The binder covers a surface of holo-[acyl-carrier-protein] synthase, from Actinomycetes, that is built from helices and two loops. Hydrophobic side chains lie among arginines there, and the loops offer exposed backbone.

Target sequence: MDGRVGIDLVPFGRVRQLTAGGDGAALRRMLSEAEIALCRPESGWDIAGVAGRLAAKEAVFKTLRVPGQVLPWLGIEILKDGGGWPVVRLTGRAAQLARDAGIEQVDVSITHDEPFAVAVAFGVGTPVRHAARPPRA

The starting design is a 90-residue minibinder: NKKLKDKLKKKNKFGNEREVEIELEVSDDEIELESSLKVDGEDVLDDTPFKSKDKEKVKQELKELAKFYLMYYGFKGIKKLVKKFIKLLD

A model of the two together, with the target as the first chain:
């Protein structure tokens, strides 16, 4: 079993910039309706929650190792299970990229402390089998 | 109906061409704004068209769109491109 790690950091200031134009129009291109429900408890934005999800989406995308591709923001959802833990759901192009990369399951851990959030993603799967050989210098 | 469609292109260090395309269509009933991001000619983001009868709301959406593409994809000319679309609404 092979694993791949991704990490990313999102400053809260960047999230505040994305929300400053009113209703967060840019964020609606990056967060699904389900994610918005988790990050917008009433009339405001949960800045740390948004920053954590953006960092997690970027960290997950890095585990796919697809240089030249762009992050399909809406296809990498960071949701919560019944116990309150983050759960990654891949759909559409993101699911296709994961399948092509041999990534079968992805998990994340998120933490935040002013002024930023950090996320680590761990993708596991059955990549193309590599012939064993010694490293070259 | 008035229609404006324009593009910005850039290449990354791997030679992949990234292209932002913005389309605005003004009809009697509404204004529709769409954008897409392509990599080597293929659409790679899900985009929801923005529709409104209110020109000022569309102008604000264009400004937010420019912020998004500048901040996350580095399209430095995007503000100048968006100004063309805003002028169409004047």
């Amino acid at each position: 079993m092979d694993g791949r790690v991704g990490i990313d950091l999102v400053p809260f200031g960047r999230v505040r910039q994305l929300t400053a134009g009113g209703d967060g129009a840019a964020l609606r291109r990056m967060l699904s309706e389900a994610e918005i429900a988790l990050c917008r408890p009433e009339s405001g934005w949960d800045i740390a929650g948004v920053a954590g999800r953006l960092a997690a989406k970027e960290a997950v995308f890095k585990t796919l190792r697809v240089p030249g591709q762009v992050l399909p923001w809406l296809g990498i959802e960071i949701l919560k299970d019944g116990g309150g833990w983050p759960v990654v759901r891949l759909t559409g192009r993101a699911a296709q990229l994961a399948r092509d990369a041999g990534i079968e399951q992805v998990d994340v851990s998120i933490t935040h402390d002013e002024p930023f959030a950090v996320a680590v993603a761990f993708g596991v799967g059955t990549p193309v089998r590599h012939a064993a050989r010694p490293p070259r210098a | 109906n008035k229609k404006l469609k324009d593009k910005l292109k850039k290449k990354n260090k791997f030679g992949n061409e990234r292209e932002v395309e913005i389309e605005l269509e003004v009809s009697d009933d509404e204004i529709e704004l769409e954008s897409s991001l392509k990599v080597d000619g293929e659409d790679v983001l899900d985009d929801t068209p923005f529709k409104s009868k209110d020109k000022e709301k569309v102008k604000q959406e264009l400004k937010e769109l420019a912020k998004f593409y500048l901040m996350y994809y580095g399209f430095k000319g995007i503000k100048k491109l968006v100004k063309k679309f805003i002028k169409l609404l004047d």

Every structure and binding outcome described here is computed, not measured.

In the starting model, the binder's first helix lays F68, M71 and Y72 over a patch that includes the target's L18, M30 and W73. The binder's D47 and E61 form salt bridges with target R29, while its L37, V39, V44 and Y73 gather around target V70. Each round mutates the best design so far, and mutations carry forward only if they improve the prediction.

Round 1 makes two mutations in the binder's first helix, E61R and L65I. The glutamate pairs with target R29, and the leucine rests against the same arginine. Status of the pair: predicted affinity greatly diminished versus the starting design. The mutant cannot be placed reliably, so there are no new contacts to read. Reversing a charge beside an arginine plausibly causes repulsion, but that effect cannot be separated from the change at position 65.

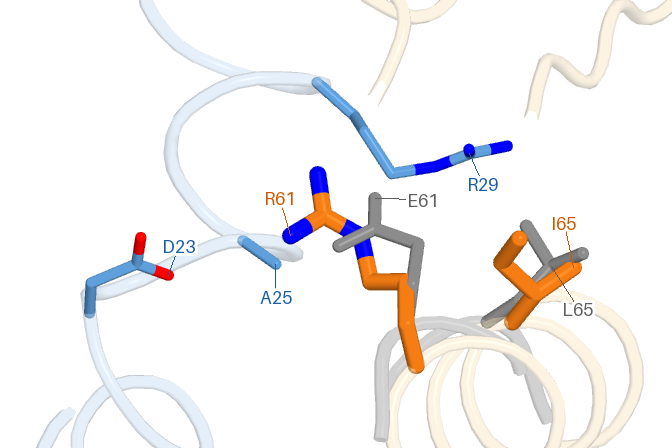
E61R and L65I near target D23, A25 and R29, with old side chains in gray, new ones in orange and target residues in blue. Only one of the repeated predictions is pictured each time, with dashes for its possible hydrogen bonds; some don't hold up in repeat predictions, and the text doesn't count them.

Round 2 combines L65G with K67Y. Binder L65 touches target R29, and K67 hydrogen-bonds to the backbone of target Q17. Against the best design so far, the pair likely loses on binding. Again no trustworthy pose emerges. Glycine removes packing and tends to destabilize helices, though the tyrosine could also be responsible.

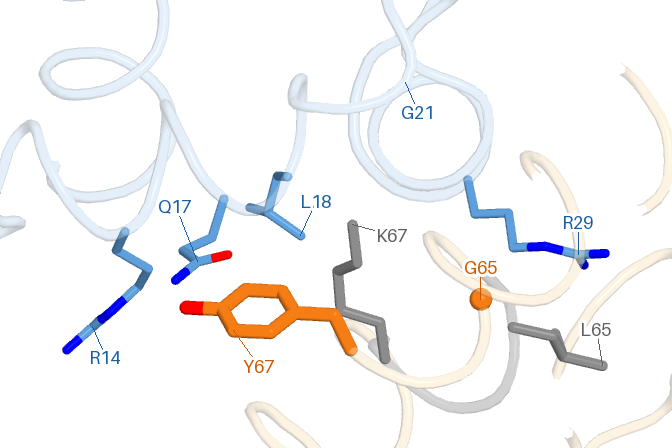
L65G and K67Y with target R14, Q17, L18, G21 and R29.

Round 3 tries F14Y in a binder loop, where the phenylalanine only grazes target G68. F14Y on the target: a probable wash. The tyrosine settles against target P67 and G68, but this fuller contact apparently adds little, and the starting design stays.

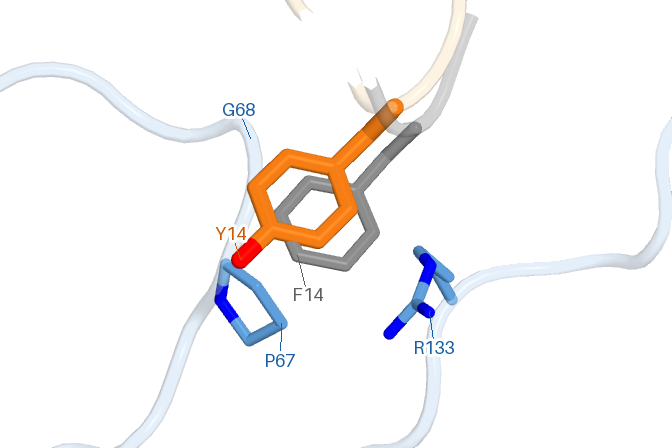
F14Y with target P67, G68 and R133.

Round 4 brings L37V, shortening a side chain on the binder's third strand that leans on target V70. Predicted consequence of L37V: preserved binding. The valine has no lasting contact with the target, while binder N12 and F14 pick up target G68. Such adjustments may offset the loss, but a tie is not carried forward.

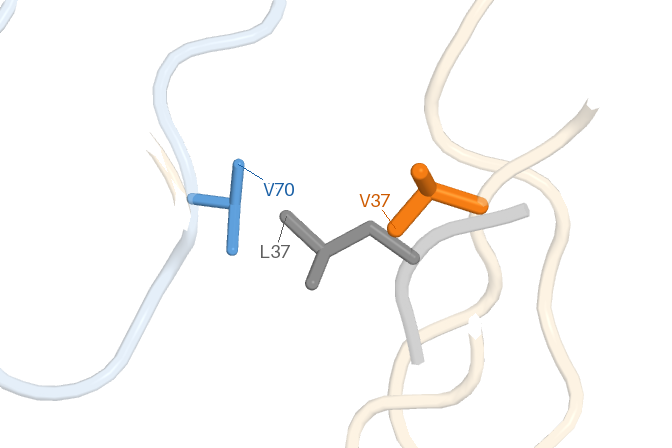
L37V beside target V70.

Round 5 makes M71G, removing a first-helix side chain that lies against target Q17 and L18. Status of M71G: computed affinity diminished versus the best design so far. Glycine holds neither contact. The cost probably reflects lost hydrophobic packing, perhaps along with a less stable helix.

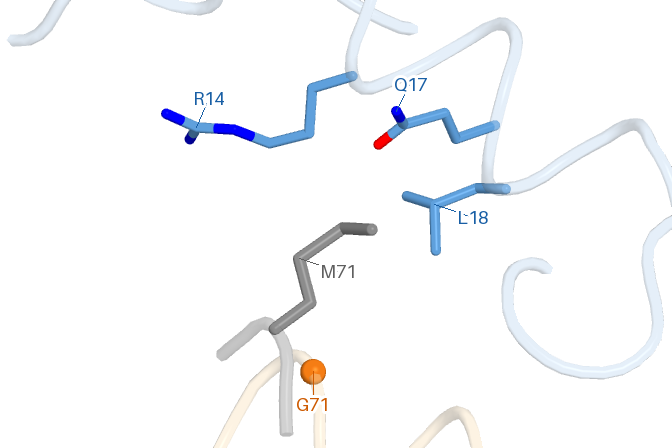
M71G with target R14, Q17 and L18.

Round 6 pairs F14Y with R18L. Binder F14 brushes target G68, and binder R18, on the second strand, skims target G68, Q69 and V70. Against the best design so far, the pair likely wins on binding, and both mutations carry forward. The tyrosine rests on target G68, while the leucine has no steady partner. Elsewhere, binder D46 reaches target L74 and binder E64 bonds to the backbone of target G24. Since F14Y alone ties, R18L seems to make the difference, by itself or together with the tyrosine. Shedding a positive charge near an arginine-rich target may help.

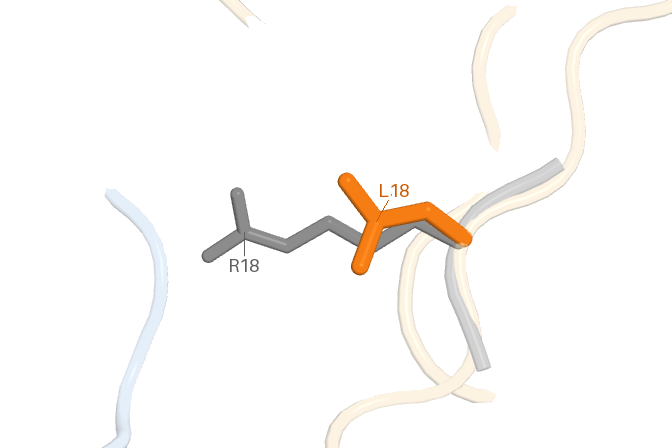
R18L, with the old binder laid onto the new pose and no target residue close enough to draw.

Round 7 introduces L45R in a binder loop, where the leucine sits against target R29 and M30. L45R on the target: probable impairment. The new arginine hydrogen-bonds to the backbone of target R29, but the pose shifts and binder E64 loses its bonds to the backbone of target G24 and A25. A long, charged side chain seems a poor substitute for leucine here, even when it finds a bond.

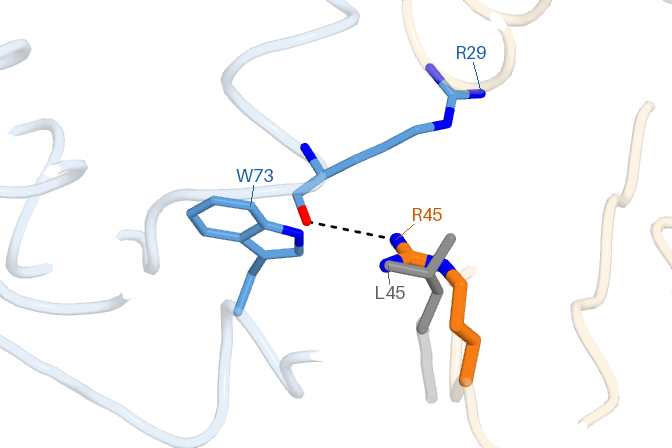
L45R with target R29 and W73, the old binder laid onto the new pose.

Round 8 tests E61Y. At this stage the binder's glutamate touches target A25 and forms salt bridges with target R28 and R29. Modelled consequence of E61Y: weakened binding. Tyrosine keeps the A25 contact and hydrogen-bonds to R29, but it is neutral. This part of the target appears to prefer a carboxylate to a bulky ring.

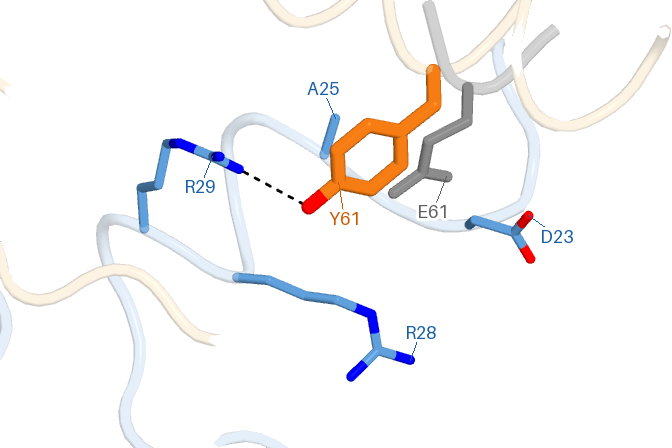
E61Y with target D23, A25, R28 and R29.

Round 9 places N12V on the binder's first strand, where the asparagine makes only glancing contact with target V70. Status of N12V: predicted affinity lower than that of the best design so far. Valine finds no stable contact, the pose moves, and the target L74 and G24 contacts gained in round 6 disappear. So faint an original contact does not explain the result, and the effect may be indirect.

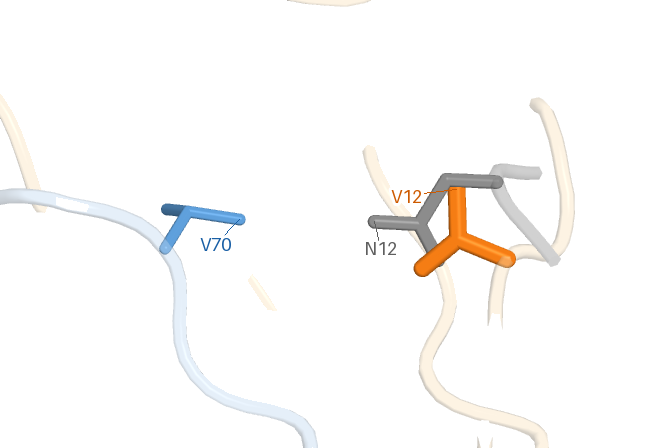
N12V near target V70.

Round 10 makes V39Q on the binder's third strand, replacing a valine that nestles against target V70. Against the best design so far, V39Q is predicted to win on binding, and it joins F14Y and R18L. Glutamine hydrogen-bonds to the backbone of target G68 and V70 and lies along Q69. Binder N12, Y14 and L37 also gain contacts with that loop, although a salt bridge from binder E42 to target R93 goes. The likely lesson is that an amide can satisfy exposed loop backbone in a way that valine cannot.

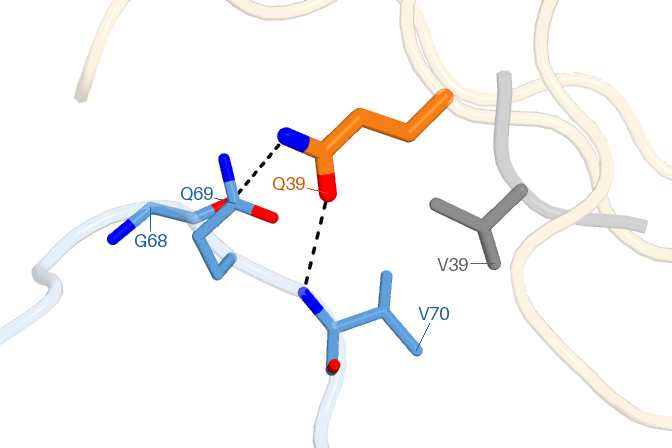
V39Q with target G68, Q69 and V70.

Round 11 tries L88A in the binder's second helix, at a position with no persistent target contact. L88A on the target: a probable wash. Alanine makes no lasting contact either, as expected for a site outside the interface, and the leucine stays.

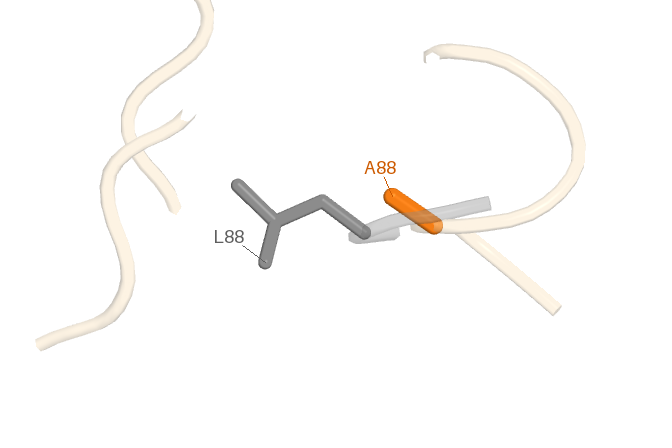
L88A, with no target residue near enough to draw.

Round 12 introduces S35R on the binder's third strand, where the serine hydrogen-bonds to target R29. Expected consequence of S35R: weakened binding. The mutation sets a positive charge close to R29, and binder E61 loses its salbridge partner there. Repulsion between the arginines is the simplest reading.

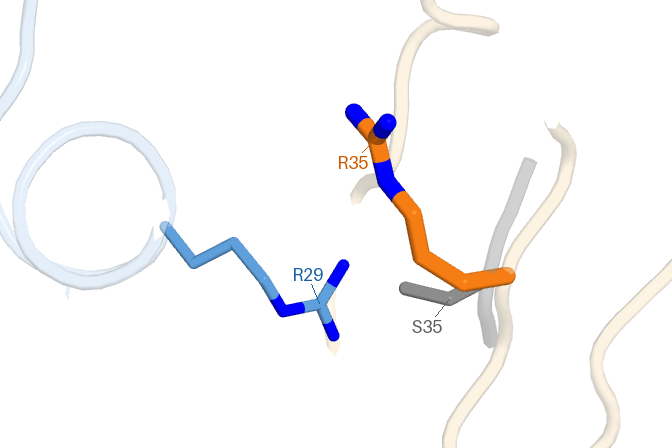
S35R beside target R29.

Round 13 makes Y72W, enlarging a first-helix ring that contacts target L18, M30 and W73. Status of Y72W: computed affinity diminished versus the best design so far. Tryptophan keeps those neighbors and adds target R14 and L54, while binder Q39 slips off target Q69. The contacts do not readily explain the loss. The larger ring may crowd the site, since touching more residues need not mean fitting better.

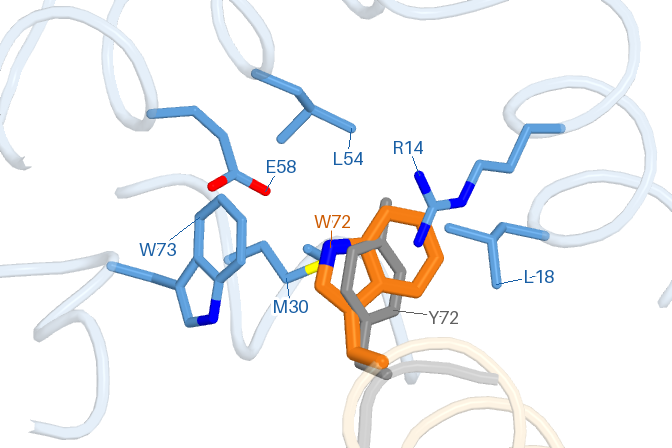
Y72W among target R14, L18, M30, L54, E58 and W73.

Round 14 tests E61D, taking one methylene out of the binder glutamate that touches target A25 and pairs with target R28 and R29. Against the best design so far, E61D likely wins on binding, and it carries forward. Aspartate gives up those salt bridges and hydrogen-bonds to the backbone of target D23, G24 and A25, where a loop runs into a helix. Backbone NH groups at the start of a helix suit a short carboxylate, which probably explains the gain. The like charge of target D23 is close, but a new salt bridge to it from binder K57 may compensate.

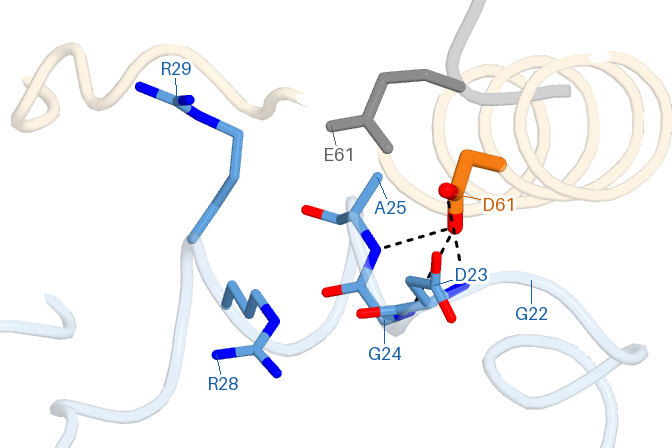
E61D with target G22, D23, G24, A25, R28 and R29.

Round 15 puts F68N into the binder's first helix, where the phenyl ring covers target A26, R29 and M30. F68N on the target: probable impairment, and a large one. Asparagine scarcely reaches A26 and M30. A small polar side chain presumably leaves this hydrophobic surface poorly filled.

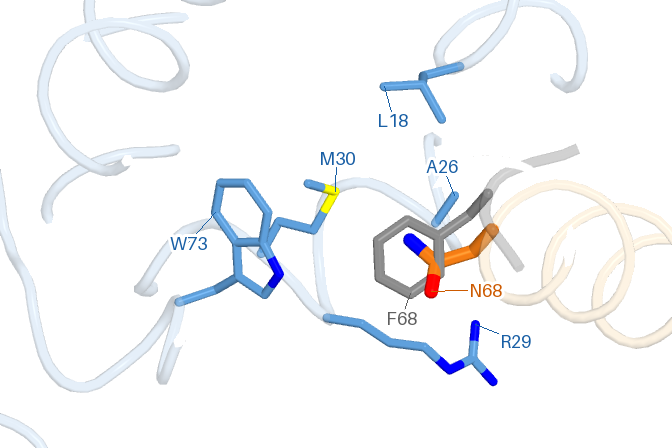
F68N with target L18, A26, R29, M30 and W73.

Round 16 combines D61I and F68L. The binder's aspartate grips the target backbone from D23 to A25, and its phenylalanine lies over target A26, R29 and M30. Predicted consequence of the pair: greatly weakened binding. Isoleucine touches only A25 and has no side-chain hydrogen bonds to offer, while leucine keeps A26 and M30 but misses R29. Binder S35 also lets go of target R29. Either mutation could be costly, and this round cannot divide the loss between them.

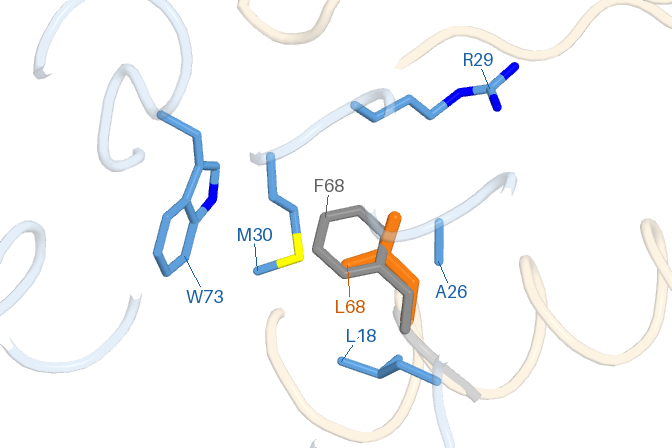
F68L with target L18, A26, R29, M30 and W73.

Round 17 tries K67L in the binder's first helix, where the lysine now rests against target Q17. Status of K67L: predicted affinity retained from the best design so far. Leucine touches target Q17 and L18, while binder M71 loses Q17. The exchange seems roughly even, and the lysine stays.

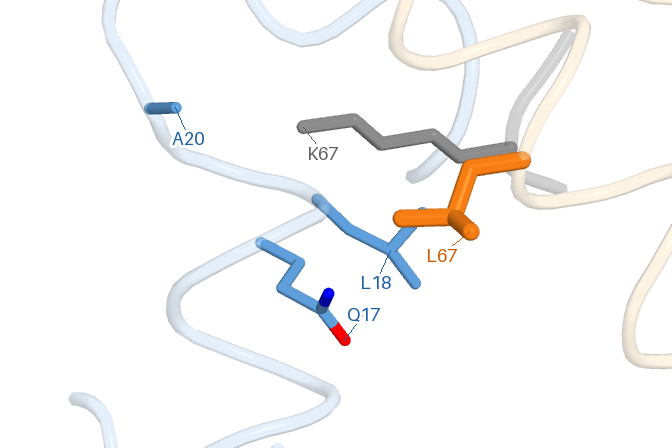
K67L with target Q17, L18 and A20.

Round 18 makes L45F, at a binder loop leucine that now leans on target V70. Against the best design so far, L45F likely loses on binding. The ring contacts target R29 instead, binder L37 comes off target V70, and binder V44 loses its hold on target R93. Taken with L45R, this suggests that side chains larger than leucine disturb the surrounding interface.

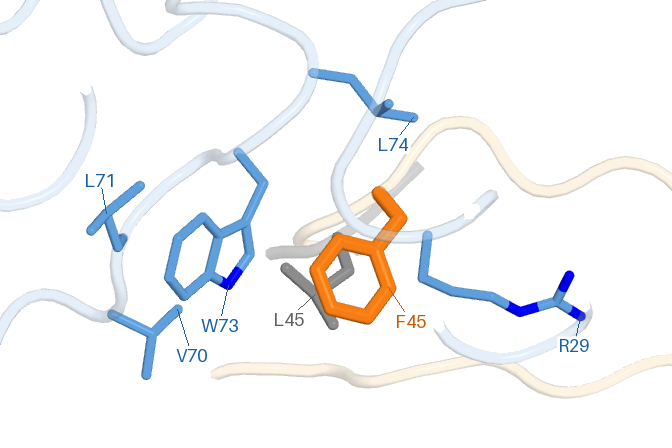
L45F with target R29, V70, L71, W73 and L74.

The best design overall is the one from round 14, carrying F14Y, R18L, V39Q and E61D. Its predicted binding is far better than that of the starting design, and its interface is modelled with confidence.

Final sequence: NKKLKDKLKKKNKYGNELEVEIELEVSDDEIELESSLKQDGEDVLDDTPFKSKDKEKVKQDLKELAKFYLMYYGFKGIKKLVKKFIKLLD

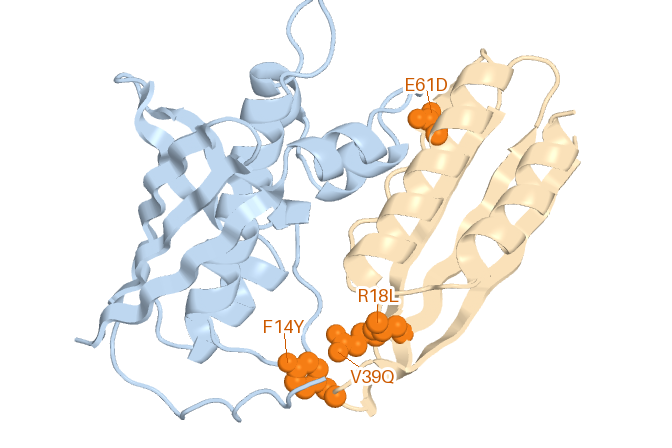
The whole final complex, with the target in pale blue, the binder in pale orange and side chains that differ from the start as orange spheres.

The predictions favor a binder whose first helix fills the hydrophobic patch around target L18, M30 and W73, with phenylalanine at 68, methionine at 71 and tyrosine rather than tryptophan at 72. Around that patch they favor polar side chains that reach the target's backbone: aspartate at binder position 61 for target D23 to A25, and glutamine at 39 for target G68 and V70. In the final model, binder E64 also bonds to loop backbone and binder Y73 to target W73, though neither is tested by mutation. Target R29 is met by the binder's small polar S35 and acidic D47. Leucine is preferred at binder positions 45 and 18, the latter tested only alongside Y14, and asparagine at 12, while 37, 67 and 88 tolerate the single mutations tried. The predictions argue against positive charge near target R29, extra bulk at binder positions 45 and 72, and stripping the large hydrophobic side chains from the helix that faces the target.